Q: What is the target, and where does the binder sit?

A: It is a bacterial sequence annotated as an ATP-dependent DNA ligase family profile domain-containing protein, possibly just one domain. The nanobody faces a helix, neighboring strands and a loop. All structures and binding effects here come from prediction, not laboratory measurement.

Q: These are the sequences, each numbered sequentially, without antibody numbering.

Target: MARKQQARPSGYVLFDVVYEDGTQTSNRKVPATELGGLDGDAPARTIIEDQDQKIAEMSGNRRSRIKSLARAGKAKVKAAS

Starting nanobody: QVQLVESGGGLVQAGGSLRLSCAASGRLSETSVSGWFRQAPGKEREFVAVVDSRYGPPDYAHSVKGRFTISRDNAKNTVYLQMNSLKPEDTAVYYCAVRLRLSPGDPEFYWGQGTQVTVSS

Modelled complex:
């Protein structure tokens, strides 16, 4: 009997970010498919920096460098709605 | 090449609400950003709101924070601007803009034609 293929896990993991100037952002979404390799959460920094840069290019409001980031809540492995 | 068409503008009384829509005719990249600018008569075009095409948080001009909400519906290839608590100072032509992360030959922004918003006292 053939098993029905489950959809590949998708969704996002939430991160909280502290910037060098002391400001913070929270619940930053990173696609779960970008995480889980041997580097763990390291790709999240690059992804969030890219998000910040793209927003700043239109708004003119640039963020300072990321000081730290950490997972904010449980990883979501389902497709994002 | 992307074409953008704004709709939803009009005349509204102060304190009222409008919802602007910006429909894109071409496929938008998941890495693009979308936003709204406005230009009042005799003034320079100014930034209003921006959202990343994927998961980045939105950002707003200080003058509209708390009153305007930008959102994006990727399935409909459409960007929205919900404008609440409108003031006469919000009177302007509102332009949708998209920045694509493509080749060096692309313009910095693709712009719509604009939609007039007039807020009466």
């Amino acid at each position: 009997m053939a098993r029905k293929q489950q959809a590949r896990p998708s969704g996002y993991v939430l991160f909280d970010v502290v910037y060098e100037d002391g400001t913070q952002t929270s619940n930053r979404k990173v696609p779960a498919t970008e995480l889980g390799g041997l580097d763990g959460d390291a790709p999240a920094r690059t992804i969030i920096e890219d998000q910040d840069q793209k927003i700043a290019e239109m708004s003119g409001n640039r963020r300072s460098r990321i000081k730290s980031l950490a997972r904010a809540g449980k990883a979501k492995v389902k497709a994002a709605s | 090449q992307v074409q953008l068409v704004e709709s939803g503008g009009g005349l509204v009384q102060a304190g009222g609400s409008l919802r602007l829509s910006c429909a894109a005719s071409g496929r938008l990249s998941e890495t693009s950003v979308s936003g709204w600018f406005r230009q009042a008569p005799g003034k320079e075009r100014e930034f209003v709101a921006v959202v990343d095409s994927r998961y980045g948080p939105p950002d707003y001009a200080h003058s509209v924070k708390g009153r305007f909400t930008i959102s994006r519906d990727n399935a409909k290839n459409t960007v929205y601007l919900q404008m609440n608590s409108l003031k006469p100072e919000d009177t302007a032509v509102y332009y949708c803009a998209v920045r694509l992360r493509l080749s060096p030959g692309d313009p910095e922004f693709y712009w719509g034609q604009g939609t007039q918003v007039t807020v009466s006292s």

What does the first mutant, V33A, D52L and P58T, do?

A: Binder V33 in CDR1 rests against target K54 and M58. In CDR2, D52 meets target I55, while P58 has no steady partner. The mutant is predicted to bind far more tightly and becomes the template. L52 lies across target Q51, K54 and I55, A33 and T58 make only light contact, and binder Y55 gains target Y12. Leucine probably suits this partly nonpolar surface better than aspartate, though no mutation is isolated.

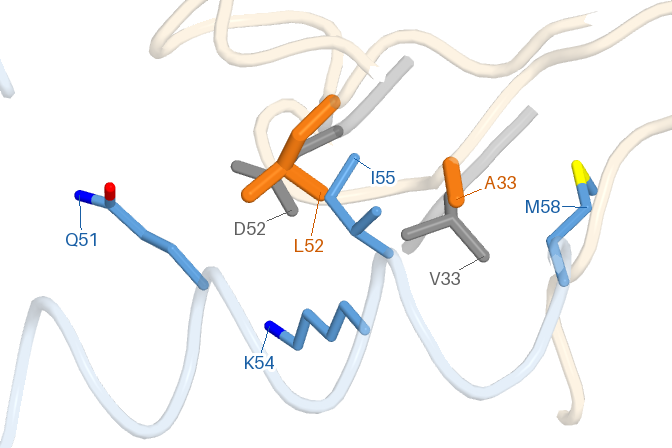
D52L and V33A beside target Q51, K54, I55 and M58, with old side chains gray, new ones orange and target residues blue. These views use one predicted model apiece and draw its polar contacts as dashes; some don't hold up in repeat predictions, and the text doesn't count them.

Q: And P57E with P107S?

A: Binder P57 in CDR2 grazes target R28, Q51 and I55; P107 in CDR3 has no stable contact. Predicted binding is stronger, so both mutations join the template. Binder E57 forms salt bridges with target R28 and R63, and R63 also engages the binder's T58 backbone and D59. S107 stays free, so an acid between two arginines is the likely explanation.

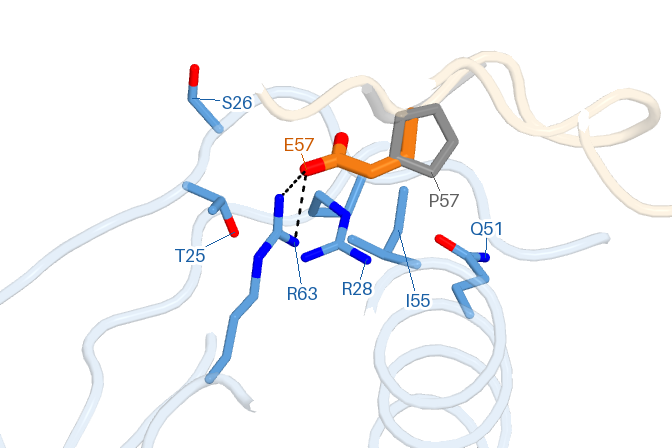
P57E with target R28, I55 and R63.

Q: What about R54E, E57N and R99I?

A: Binder R54 brushes target Y12 and P31, binder E57 bridges the arginines, and R99 in CDR3 pairs with target E57. The combination is predicted to be strongly deleterious and is discarded. E54 pairs with target K54, and I99 meets target E57 and M58, but all three links to R63 vanish. Uncharged N57 probably cannot hold that network together.

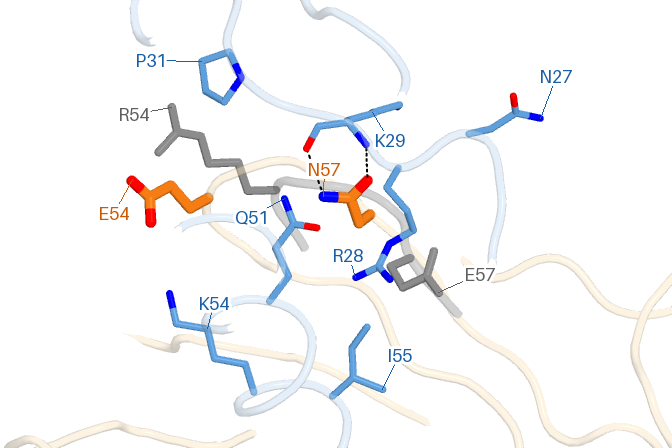
E57N and R54E near target R28, K29 and K54.

Q: How do S34F and F109Y fare?

A: Binder S34 in CDR1 skims target M58, and F109 in CDR3 leans on it. This mutant is predicted to bind worse, so the template stands. Both replacements keep similar contacts, yet binder E57 and T58 lose target R63. Added bulk may shift the binder, but the local contacts don't explain it.

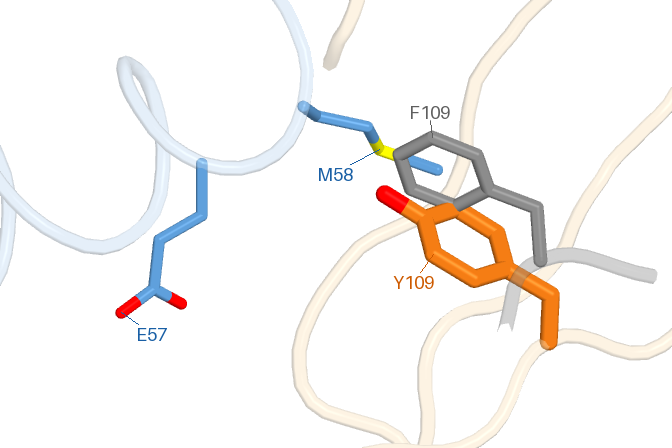
F109Y beside target E57 and M58.

Q: What happens with T58D and D59W?

A: Binder T58 hydrogen-bonds to target R63 through its backbone; D59 pairs with R63 and touches target I55. Predicted binding is much weaker, and neither is kept. W59 covers target T25, I55 and R63, D58 hardly reaches K29, and binder Y55 moves from target Y12 and K29 to I47 and D50. The new packing apparently cannot replace the polar links and original seating.

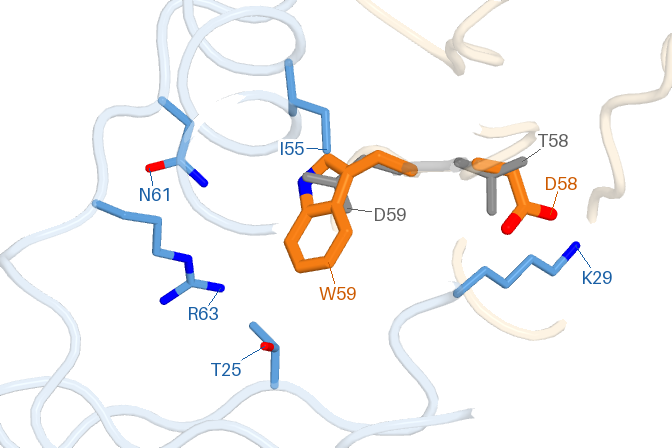
D59W and T58D near target T25, K29, I55 and R63, with the old binder laid onto the new pose.

Q: What about R54E and R99I with F109R?

A: Binder R54 lightly touches target Y12 and P31, R99 pairs with target E57, and F109 contacts target M58. Together the mutations are predicted to be beneficial, giving a new template. I99 lies against target E57 and M58, while R109 keeps M58 and hydrogen-bonds to the target E57 backbone. Binder A97 gains M58, R101 gains a salt bridge to target D50, and E54 remains peripheral. CDR3 seems to fit the helix better. Two of these mutations accompanied E57N earlier, which casts further suspicion on that change, although F109R also differs.

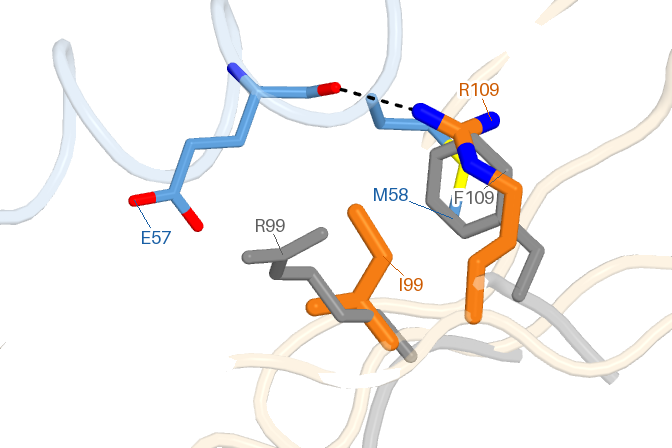
R99I and F109R against target E57 and M58.

Q: And L28T, S53V and Y55F?

A: Binder L28 in CDR1 and S53 in CDR2 lack steady partners, while Y55 nestles among target Y12, K29, P31 and Q51. The set is predicted to be neutral, and the template is unchanged. F55 keeps all four contacts and the other two stay free, suggesting that the ring matters more than its hydroxyl.

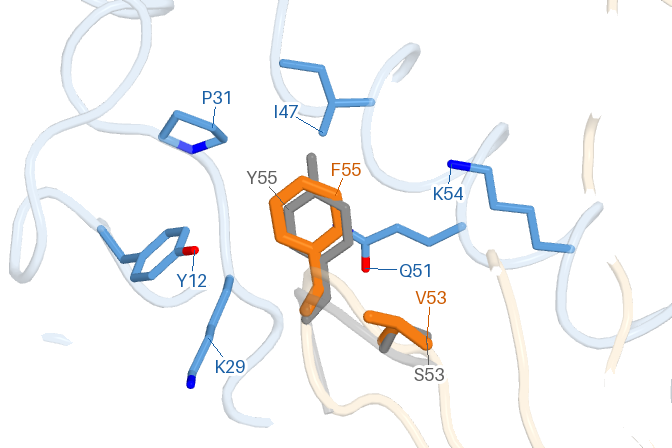
Y55F and S53V near target Y12, K29, P31 and Q51.

Q: What do V50Y, L52W and Y55R do?

A: In CDR2, V50 sits against target I55 and M58, L52 spans target Q51, K54 and I55, and Y55 occupies its patch by target Y12. The mutant is predicted to bind far worse and is dropped. No reliable pose emerges, so its contacts are unknown. Two large rings may crowd the helix, and arginine may be unwelcome beside target K29.

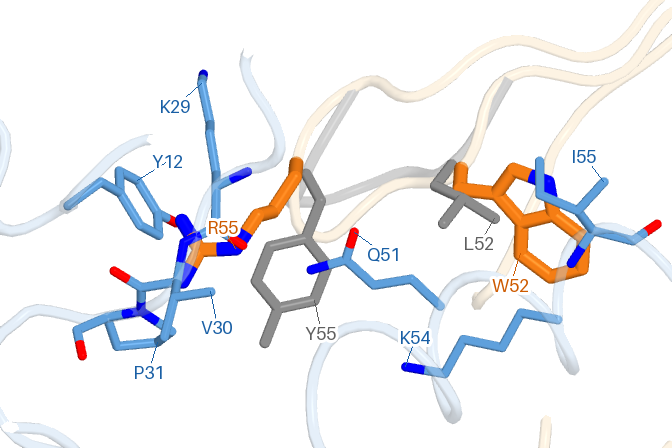
Y55R and L52W near target Y12, K29, K54 and I55, with the mutant laid onto the template's pose.

Q: How about S32D, E54G and D59L?

A: Binder S32 in CDR1 contacts target K54, E54 grazes target Y12, and D59 meets target I55 and R63. Predicted binding is weaker; the template stays. L59 retains I55 but cannot form the salt bridge, G54 makes only faint contact, and both D32 and binder L52 lose K54. Either loss could contribute.

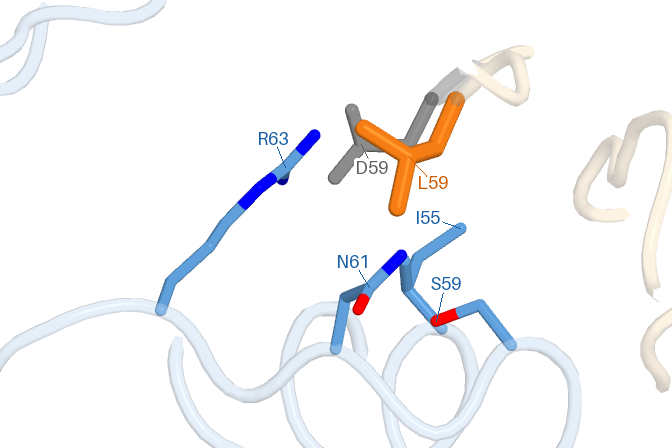
D59L with target I55, N61 and R63.

Q: What comes of S34M, E57P and G105R?

A: Binder S34 skims target M58, binder E57 bridges target R28 and R63, and G105 in CDR3 has no steady contact. These are predicted to be strongly deleterious and are not adopted. M34 and R105 add no contacts. P57 touches target R28 and I55, but both salt bridges and binder T58's hydrogen bond disappear, and Y55 loses target P31 and Q51. Removing the acid is again the likely cost.

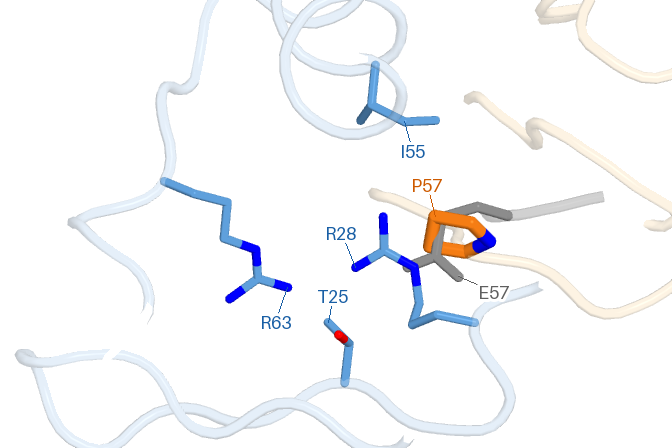
E57P near target R28, I55 and R63.

Q: And A33L, G35S and R109A?

A: In CDR1, A33 brushes target K54 and M58, and G35 brushes M58. Binder R109 holds M58 and the target E57 backbone. The mutant is predicted to bind much more weakly and is set aside. L33 only grazes M58, while S35 and A109 have no stable partners. Binder D59 gains target S59 and N61 as binder E57 and T58 lose their bonds to R63. Extra CDR1 bulk and a shortened CDR3 side chain may displace the binder.

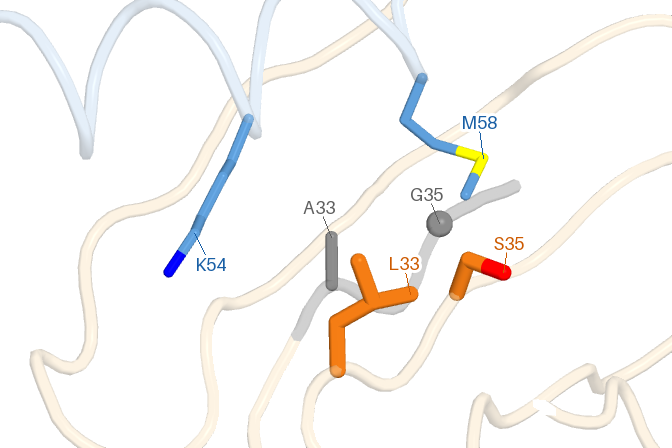
A33L and G35S beside target K54 and M58.

Q: What about E57Q, R101K and R109V?

A: Binder E57 pairs with both target arginines. R101 in CDR3 pairs with target D50 and E57, despite lying against the positive K54, and R109 grips the helix at M58. Predicted binding is far weaker, so the template remains. The pose is too uncertain to read. Glutamine lacks the charge and valine the side-chain hydrogen bond, so several anchors plausibly fail together.

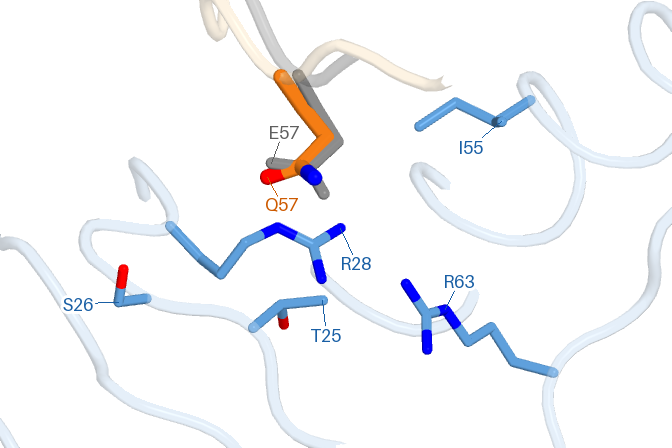
E57Q near target R28, I55 and R63.

Q: How do S34M, Y55F and D106V fare?

A: Binder S34 lies at the edge of target M58, Y55 sits in its patch, and D106 in CDR3 has no regular partner. The mutant is predicted to bind worse and is not kept. Those contacts persist and binder S107 hydrogen-bonds to target E57, but all three polar links to R63 go. Every enlargement of binder position 34 coincides with losses at R63, hinting at an indirect effect, though it never changes alone.

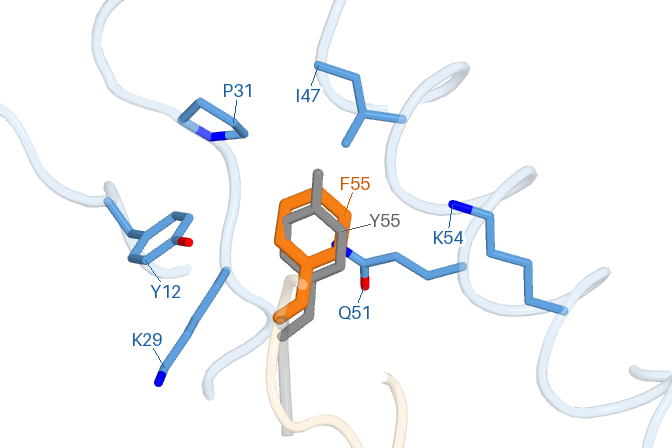
Y55F among target Y12, K29, P31 and Q51.

Q: And Y55F with D59A and I99Y?

A: Binder Y55 has its four partners, D59 meets target I55 and R63, and I99 touches target E57 and M58. This set is predicted to be strongly deleterious, leaving the template in place. F55 keeps its contacts, but A59 loses the salt bridge and Y99 retains only M58. Binder L102 moves onto the helix, while A97 loses target M58 and R101 loses target D50. The missing acid and a rearranged CDR3 are the likely causes.

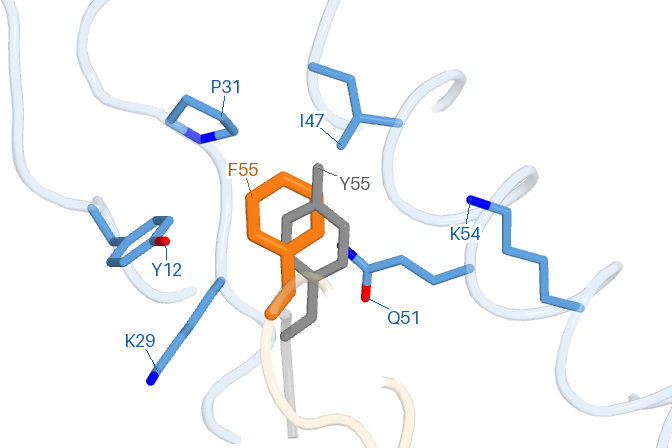
Y55F with target Y12, K29, P31 and Q51.

Q: What do A33W, D59Q and R101W do?

A: Binder A33 lies just off target K54 and M58, D59 pairs with target R63, and R101 pairs with target D50 and E57. The mutant is predicted to bind far worse and is rejected. It has no dependable pose; lost charge pairs and two bulky tryptophans could both be responsible.

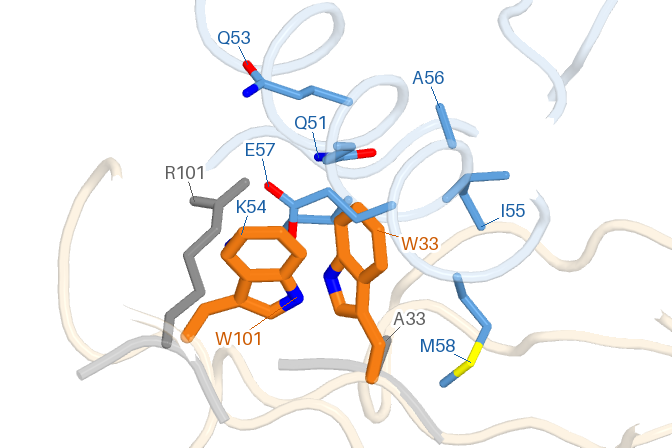
R101W and A33W near target K54, E57 and M58, with the mutant laid onto the template's pose.

Q: And V50F, S107Y and R109N?

A: Binder V50 contacts target I55 and M58, S107 grazes target E57, and R109 holds M58 and the target E57 backbone. Predicted binding is much weaker, and the template stands. Again the pose is unresolved. Phenylalanine may overfill valine's space, and asparagine may fall short of arginine's reach.

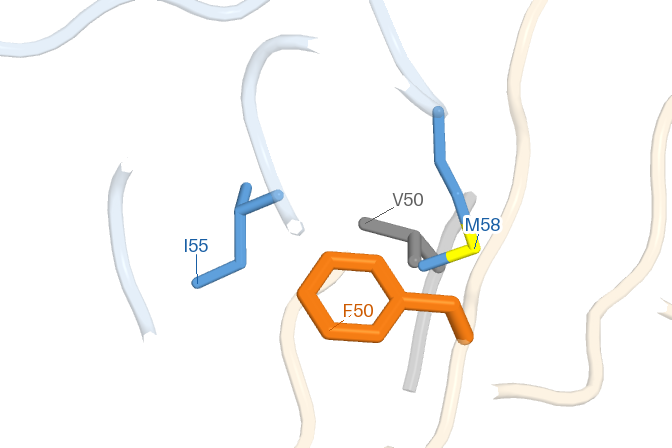
V50F beside target I55 and M58.

Q: Which design is best overall?

A: The template carrying V33A, D52L, R54E, P57E, P58T, R99I, P107S and F109R. It is predicted to bind far more tightly than the start, with a confidently modelled interface.

Final nanobody: QVQLVESGGGLVQAGGSLRLSCAASGRLSETSASGWFRQAPGKEREFVAVVLSEYGETDYAHSVKGRFTISRDNAKNTVYLQMNSLKPEDTAVYYCAVILRLSPGDSERYWGQGTQVTVSS

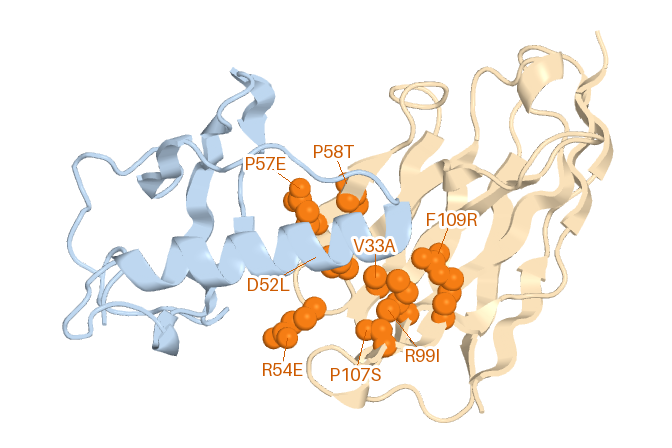
The final complex, with the target pale blue, the binder pale orange and side chains that differ from the start as orange spheres.

Q: What does this target want from a binder?

A: The predictions favor moderate-sized nonpolar side chains at binder positions 50, 52 and 99 over target I55 and M58, supported by framework F37 and F47. They favor acids at binder 57 and 59 facing the target's R28 and R63 patch, and arginines at 101 and 109 for target D50 and E57. At binder 55, either tyrosine or phenylalanine appears to suit the patch by target Y12.

They disfavor removing those charges, enlarging the small residues at binder 33 to 35, and placing large rings at 50, 52 or 99. Since mutations always come in groups, each single-position preference remains an inference.